The target is a bacterial restriction alleviation protein of the Lar family.

Target sequence: MAEDKKHNCHVCGLYSEDLPWGKDGQSPTYIICDCCGVEFGNEDYTVESTKKYREEWIKKGAPWFISKAKPLNWSLERQLMNIPNKFK

Starting binder sequence: QKLKLSNLIVKIISKDGSTIEQPVSEFKLSSSGKKAGLLVNKDSNGRVSVFIRDNELYAKFKDDKGDYVIKKLDEEDATYKLSDKWTVEVRKQ

The predicted pose of the binder on its target:
């Protein structure tokens, strides 16, 4: 559902209890995503810029910005399923 | 280590003269529960963000190859040449 997806990074789909773009989806927090390193409100501002950042991140091997936060048995493909449809 | 960051001033300097300077204690805080302080300088040369995560100071910028980099700023009274276009200074108050 759209509100569940408000917890998910536009680039990589990482779930956060915080809302990267606020309750209204229009109030970016500028927090740096623990997984892909995107700044909420910057590179994820448009669909085009989001897809470009994601492509470059995946080409580098999808590294985690905070490597200690990476879950055991993490799957890139499963996490990408959580990207809001608009930004896929 | 509590409060080392609160004694610091950050200056973000563009090659072409734009400069923003702010004490870390005055960085803009997000409304989320994480209190992620942030300082941004942006001009025709791009954008640099200096931010706090887990009581550490970081700069996010585009390097001279065009790749996004996040660099930890772990020295006080230091000047960081981030790229040909951007410098960050960190100093104690």
């Amino acid at each position: 559902m759209a509100e569940d997806k408000k917890h998910n990074c536009h680039v990589c789909g990482l779930y956060s209890e915080d809302l990267p773009w606020g309750k209204d989806g229009q109030s970016p927090t500028y927090i740096i995503c623990d997984c892909c390193g995107v700044e909420f409100g910057n590179e994820d501002y448009t669909v085009e810029s989001t897809k470009k950042y994601r492509e470059e991140w995946i080409k580098k091997g999808a590294p985690w910005f905070i490597s200690k936060a990476k879950p055991l048995n993490w799957s890139l493909e499963r996490q990408l399923m959580n990207i809001p449809n608009k930004f896929k | 280590q509590k409060l080392k960051l609160s004694n610091l001033i950050v200056k973000i300097i563009s090659k072409d003269g734009s400069t923003i300077e702010q004490p870390v204690s005055e960085f803009k805080l997000s409304s989320s529960g994480k209190k992620a302080g942030l300082l941004v300088n942006k001009d025709s040369n791009g954008r640099v963000s200096v931010f706090i995560r887990d009581n550490e100071l970081y700069a996010k910028f585009k390097d001279d190859k065009g790749d996004y980099v996040i660099k930890k700023l772990d020295e006080e009274d230091a000047t960081y040449k981030l790229s040909d276009k951007w410098t960050v200074e960190v100093r104690k108050q």

All structures and effects on binding described here are computed predictions, presumably reasonable guesses but not measurements.

## Positions 47, 51 and 70

What happens when the binder changes arginine 47 to glutamine, phenylalanine 51 to leucine and isoleucine 70 to leucine?

The mutant ranks lower, so the starting binder remains the working design. These strand mutations remove a charge and an aromatic ring and reshape a hydrophobic side chain. Neither binder is placed reliably on the target, so contacts cannot explain the result.

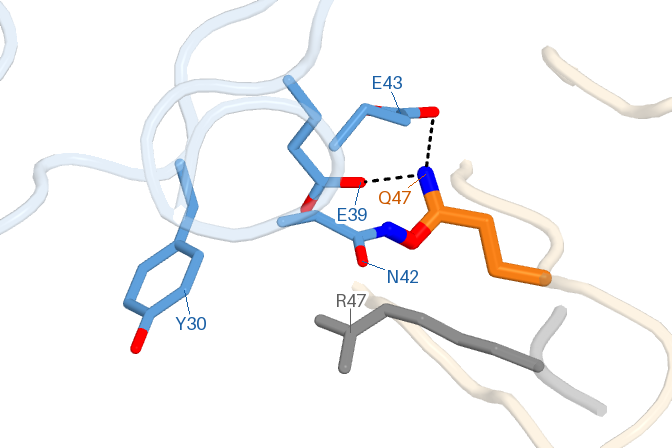
Arginine 47 to glutamine, with the old side chain gray, the new one orange, and target Tyr30, Glu39, Asn42 and Glu43 blue. In every panel, a dashed line is a polar contact in that particular model; the text follows the consensus of the predictions, so the two can differ.

## Positions 47, 53 and 68

How about arginine 47 to lysine, arginine 53 to lysine and tyrosine 68 to arginine?

Together they are predicted to impair binding and are dropped. The lysines preserve positive charge, while Arg68 adds more in place of an aromatic ring. How this mutant meets the target is uncertain.

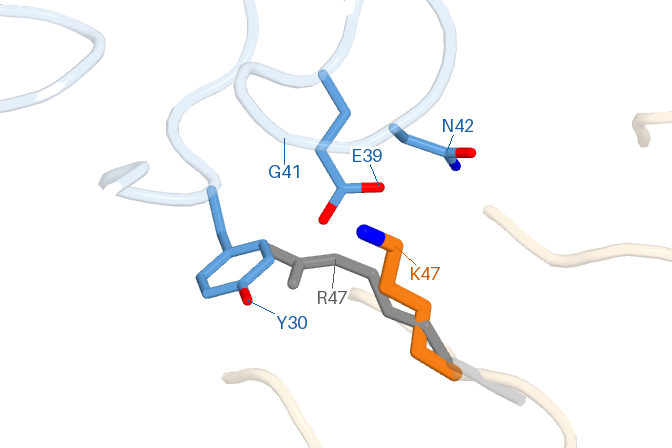
Arginine 47 to lysine, with target Tyr30, Glu39 and Asn42.

## Positions 30, 34 and 58

What follows from serine 30 to histidine, lysine 34 to asparagine and tyrosine 58 to phenylalanine?

Predicted affinity is lower, and the working design stays. Two loop residues change and a strand loses a hydroxyl, but none can be blamed individually.

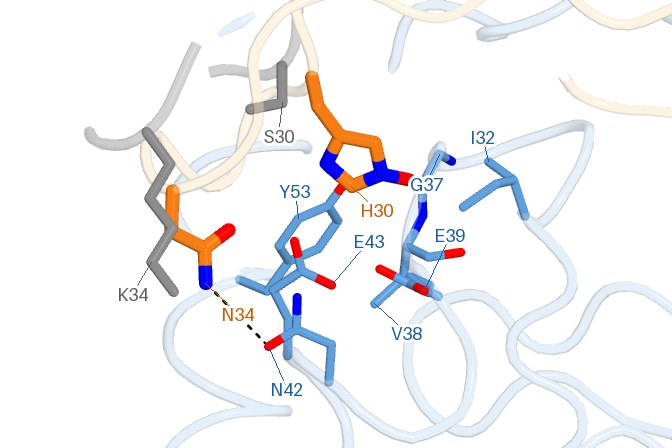
Serine 30 to histidine and lysine 34 to asparagine, with target Ile32, Glu39 and Glu43.

## Positions 34, 47 and 68

How do lysine 34 to glutamate, arginine 47 to glutamine and tyrosine 68 to phenylalanine fare?

The combination is predicted to be damaging and is discarded. It makes the binder more negative, though without a trustworthy arrangement no particular repulsion can be identified.

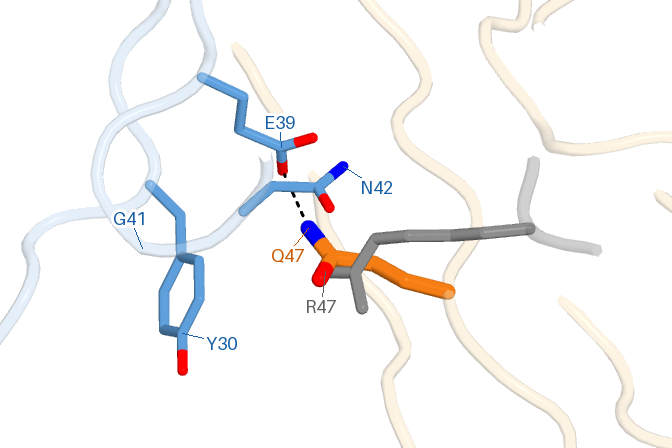
Arginine 47 to glutamine, with target Tyr30, Glu39 and Asn42.

## Position 53

What does arginine 53 to glutamate do?

This charge reversal on the fourth strand ranks lower and is not kept. The binder's placement remains unsettled, leaving the cause open.

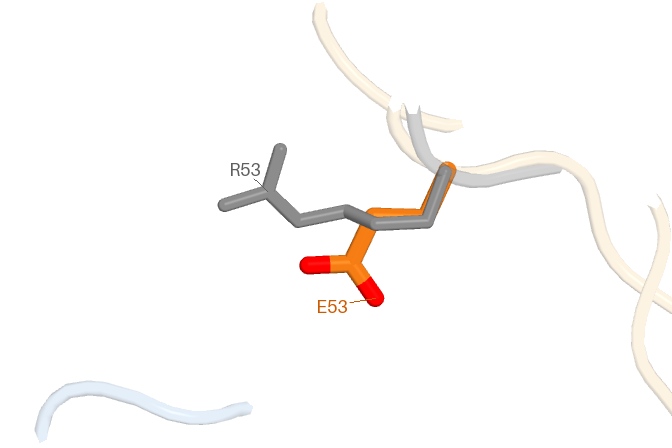
Arginine 53 to glutamate, with no target residue close enough to draw.

## Position 58

What is the effect of tyrosine 58 to valine?

It is predicted to destabilize the complex and is set aside. A large ring on the fifth strand becomes a short, branched side chain, but there are no dependable contacts to compare.

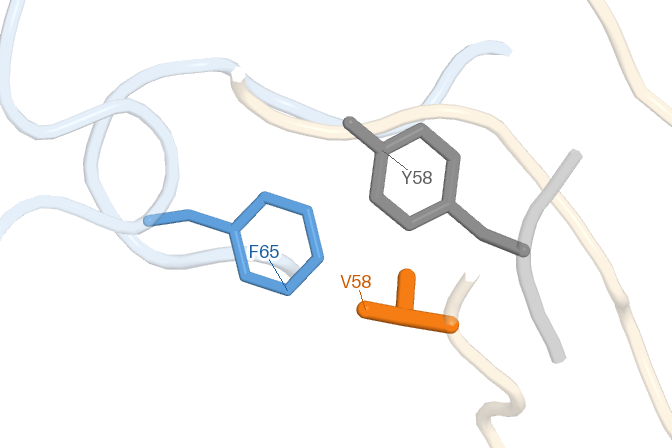
Tyrosine 58 to valine, with target Phe65.

## Position 68

How does tyrosine 68 to phenylalanine fare alone?

It is predicted to be tolerated, ranking about level with the working design, which stays. The binder still has no clear placement. The result suggests that the earlier mutant containing Phe68 suffered from its mutations at 34 or 47.

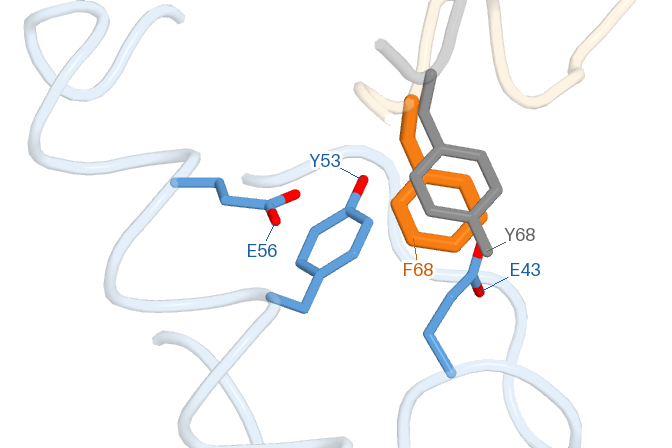
Tyrosine 68 to phenylalanine, with target Glu43, Tyr53 and Glu56.

## A ring at position 30

What comes of serine 30 to tyrosine?

Predicted affinity is about unchanged, and the mutation is not adopted. Where the serine has no assignable partner, the new loop tyrosine rests against the target's own Tyr30. That aromatic contact apparently brings no net benefit.

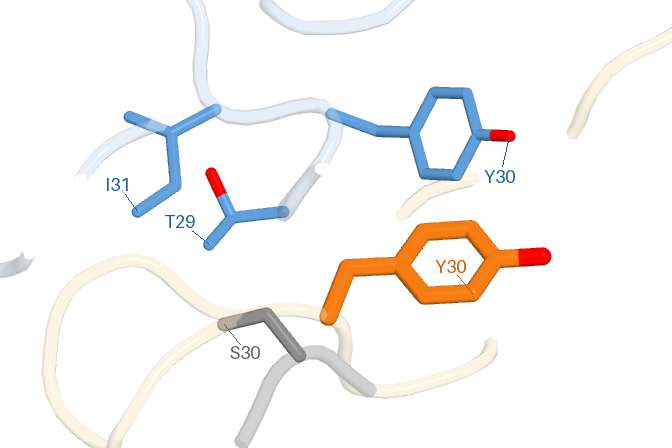
Serine 30 to tyrosine, with target Thr29, Tyr30 and Ile31.

## Position 49

How does the binder respond to serine 49 to glutamate?

The mutant ranks lower and is left behind. A longer, acidic side chain replaces a small polar one on the fourth strand, but the modelled complex is too uncertain to show why that matters.

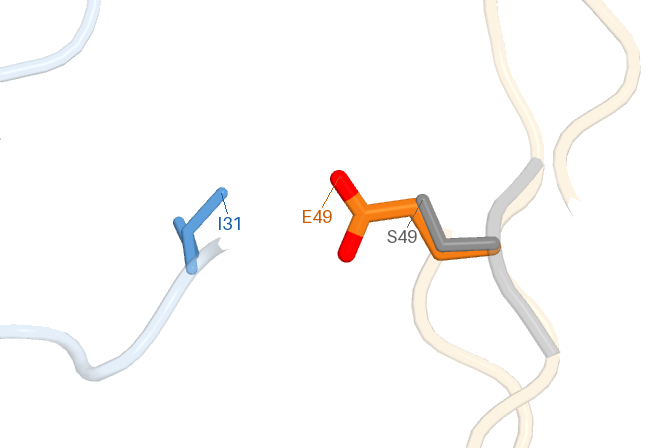
Serine 49 to glutamate, with target Ile31.

## A methyl at position 30

What about serine 30 to alanine?

It is predicted to be neutral, so the starting binder remains the working design. Ala30 lacks the hydroxyl and touches target Ile31, a small hydrophobic contact that seems insufficient to shift the ranking.

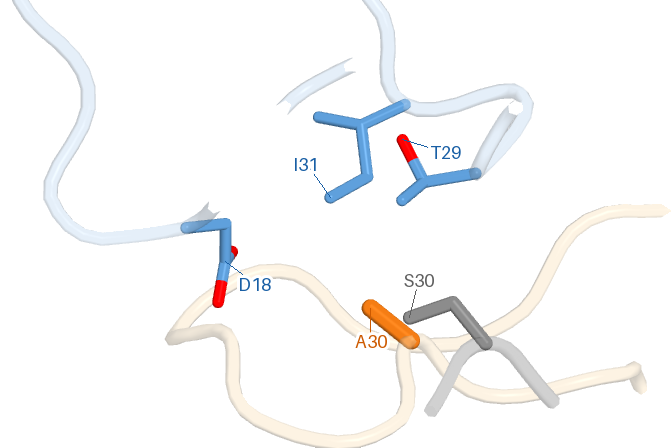
Serine 30 to alanine, with target Asp18, Thr29 and Ile31.

## Position 35

What happens with lysine 35 to tryptophan?

It is predicted to improve binding greatly, and this mutant becomes the working design. With lysine the binder has no reliable placement, whereas Trp35 lies against Ile31 on a target strand. Its broad, rigid ring probably covers that hydrophobic side chain better than a flexible, charged lysine can, anchoring the loop. In this design, binder Ser30 also touches Ile31 and hydrogen bonds to target Asp18.

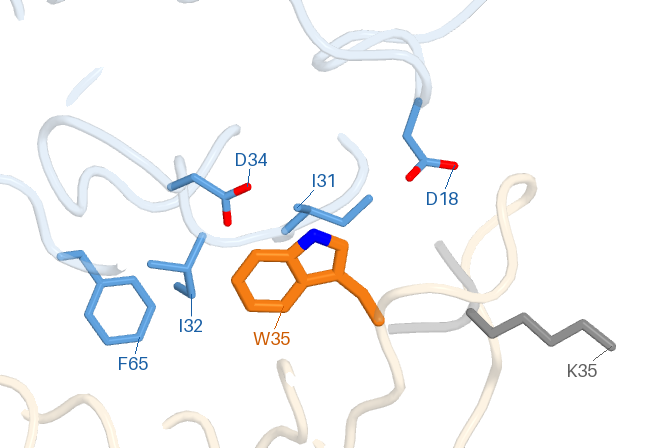
Lysine 35 to tryptophan, with target Asp18, Ile31 and Ile32.

## Positions 30, 37 and 71

With Trp35 in place, what do serine 30 to threonine, glycine 37 to methionine and lysine 71 to glutamate do?

They are predicted to impair binding and are not kept. Thr30 preserves the serine's contacts and also nestles against target Asp18. Met37 reaches target Tyr30 and Ile31, where glycine has no lasting contact, while position 71 has no steady partner in either form. The added contacts do not explain the decline. Losing glycine's flexibility might strain the loop, but no mutant isolates that change.

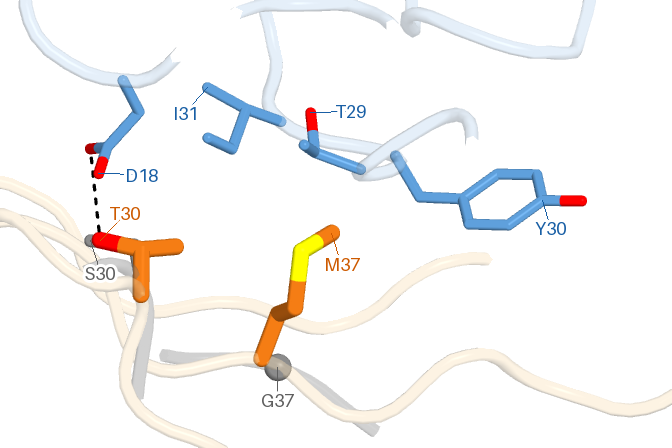
Serine 30 to threonine and glycine 37 to methionine, with target Asp18, Tyr30 and Ile31.

## A shorter acid at position 56

What is the result of glutamate 56 to aspartate?

Predicted affinity is lower, so Glu56 stays. The mutation shortens this strand residue while keeping its charge. Neither version consistently touches the target, so the contacts offer no explanation.

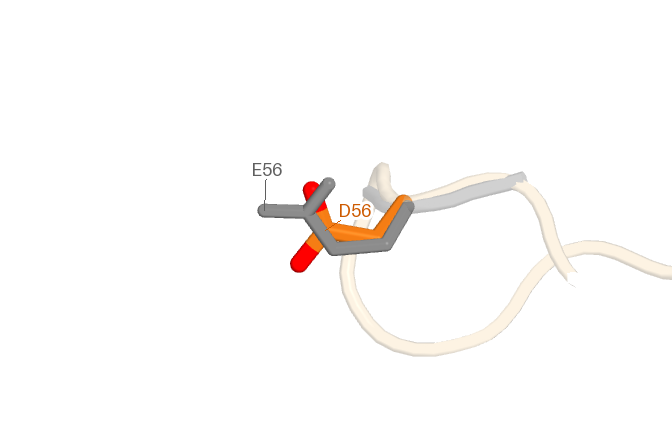
Glutamate 56 to aspartate, with no target residue near enough to show.

## Position 85

How does lysine 85 to asparagine compare?

It ranks lower and is dropped. This binder loop loses a positive charge, but neither side chain has a steady target partner, and the cause is unclear.

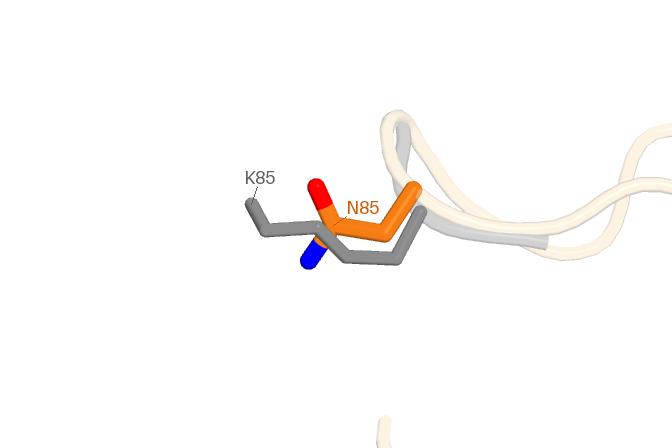
Lysine 85 to asparagine, with no target residue within drawing range.

## Positions 15, 30 and 38

What follows from lysine 15 to serine, serine 30 to threonine and leucine 38 to proline?

Predicted affinity is far higher, and all three join Trp35 in the working design. Pro38 sits against target Tyr30, whereas leucine makes no persistent contact. Thr30 retains the hydrogen bond to target Asp18 and the contact with Ile31, and position 15 stays out of steady contact. Elsewhere, binder Trp35 now also touches Asp18, and binder Arg53 meets target Asp34 while approaching the similarly charged target Lys68.

Proline fits well against aromatic rings and restricts the backbone, so it may hold the loop in a useful shape. That is an inference, and the credit belongs to the three mutations together.

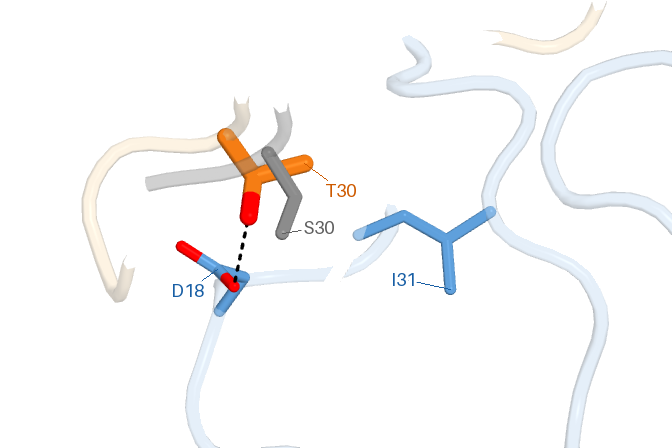
Serine 30 to threonine, with target Asp18 and Ile31.

## Positions 30, 32 and 67

How do threonine 30 to tyrosine, serine 32 to alanine and aspartate 67 to tryptophan fare?

They are predicted to destabilize the complex severely, and the working design stands. The new tyrosine touches target Asp18, Thr29 and Ile31, but trades the hydrogen bond to Asp18 for one to the Thr29 backbone. Ala32 loses the serine's side-chain and backbone hydrogen bonds with Asp18 and its contact with target Glu17. Trp67 leans against target Lys60, where aspartate forms a salt bridge.

Binder Trp35 also exchanges target Asp18 for Ile32, Arg53 loses its packing against target Asp34, and Tyr68 loses its hydrogen bond to target Glu43. Added bulk seems a poor substitute for these polar interactions, though each mutation's share is unknown.

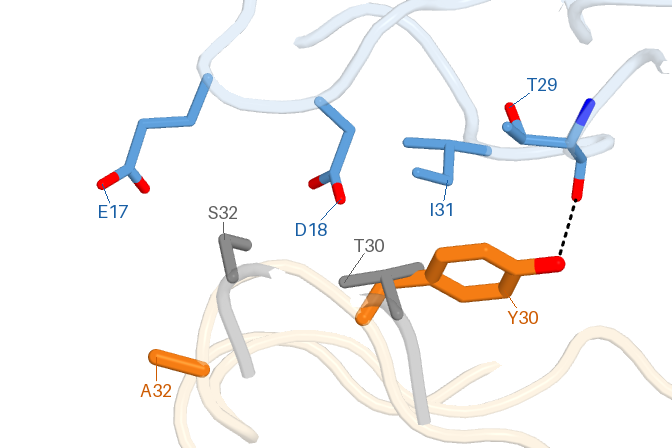
Threonine 30 to tyrosine and serine 32 to alanine, with target Glu17, Asp18, Thr29 and Ile31.

## An amide at position 56

What does glutamate 56 to glutamine do?

It is predicted to be damaging, and Glu56 is retained. In the current working design, Glu56 forms a salt bridge with target Lys68, while neutral glutamine has no steady partner. Binder Trp35 again swaps target Asp18 for Ile32, and Arg53 is no longer close to Lys68. Losing the bridge plausibly contributes, but charge cannot be everything here, since aspartate also ranks lower in a design without that bridge.

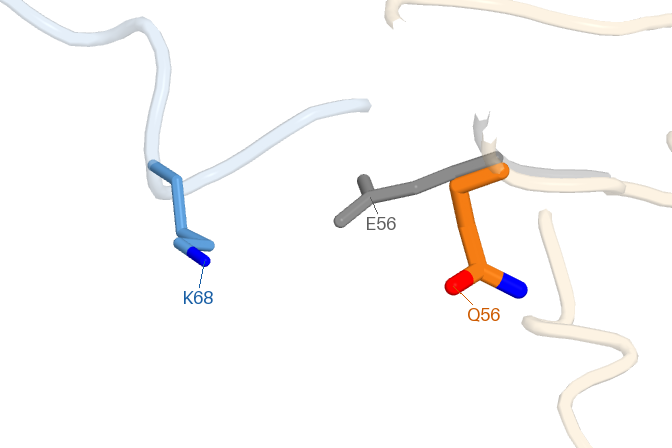
Glutamate 56 to glutamine, with target Lys68.

## The overall design

Which design ranks highest?

It carries lysine 15 to serine, serine 30 to threonine, lysine 35 to tryptophan and leucine 38 to proline. It ranks far above the start, and its interface is predicted with confidence.

Final binder sequence: QKLKLSNLIVKIISSDGSTIEQPVSEFKLTSSGKWAGPLVNKDSNGRVSVFIRDNELYAKFKDDKGDYVIKKLDEEDATYKLSDKWTVEVRKQ

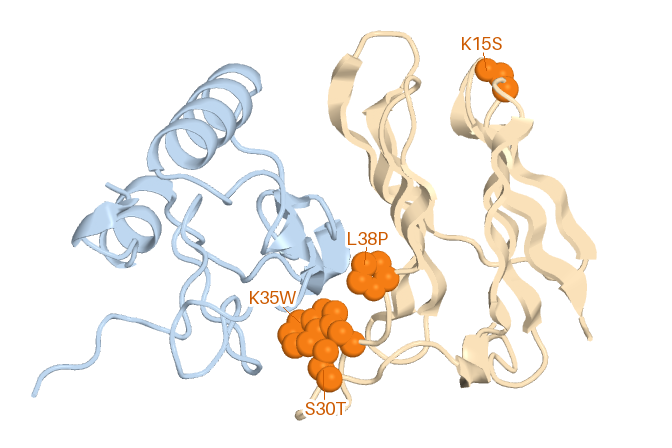
The final complex, with the target pale blue, the binder pale orange and the mutated side chains as orange spheres.

## What the target wants

Which features do the predictions favor?

They favor a binder loop with rings at Trp35 and Pro38 against target Ile31 and Tyr30, and small hydroxyl residues at 30, 31 and 32 hydrogen bonding to target Asp18. Only Trp35 shows its benefit as a single mutation.

On the binder's strands, the favored design pairs opposite charges: Arg47 with target Glu39, Arg53 with target Asp34, Glu56 with target Lys68, Lys60 with target Glu43, and Asp67 with target Lys60. Binder Phe51, Tyr58, Tyr68 and Ile70 cover the target's hydrophobic Ile32, Tyr53, Phe65 and Ile66, while Ser49 and Tyr68 hydrogen bond to target Glu39 and Glu43, respectively.

The predictions disfavor shortening or neutralizing Glu56, and replacing Thr30, Ser32 and Asp67 together with aromatic or nonpolar residues. Glutamate at 49 or 53 and valine at 58 are also disfavored, though tested only in the uncertainly placed starting binder. Extra contact alone does not reliably raise predicted affinity.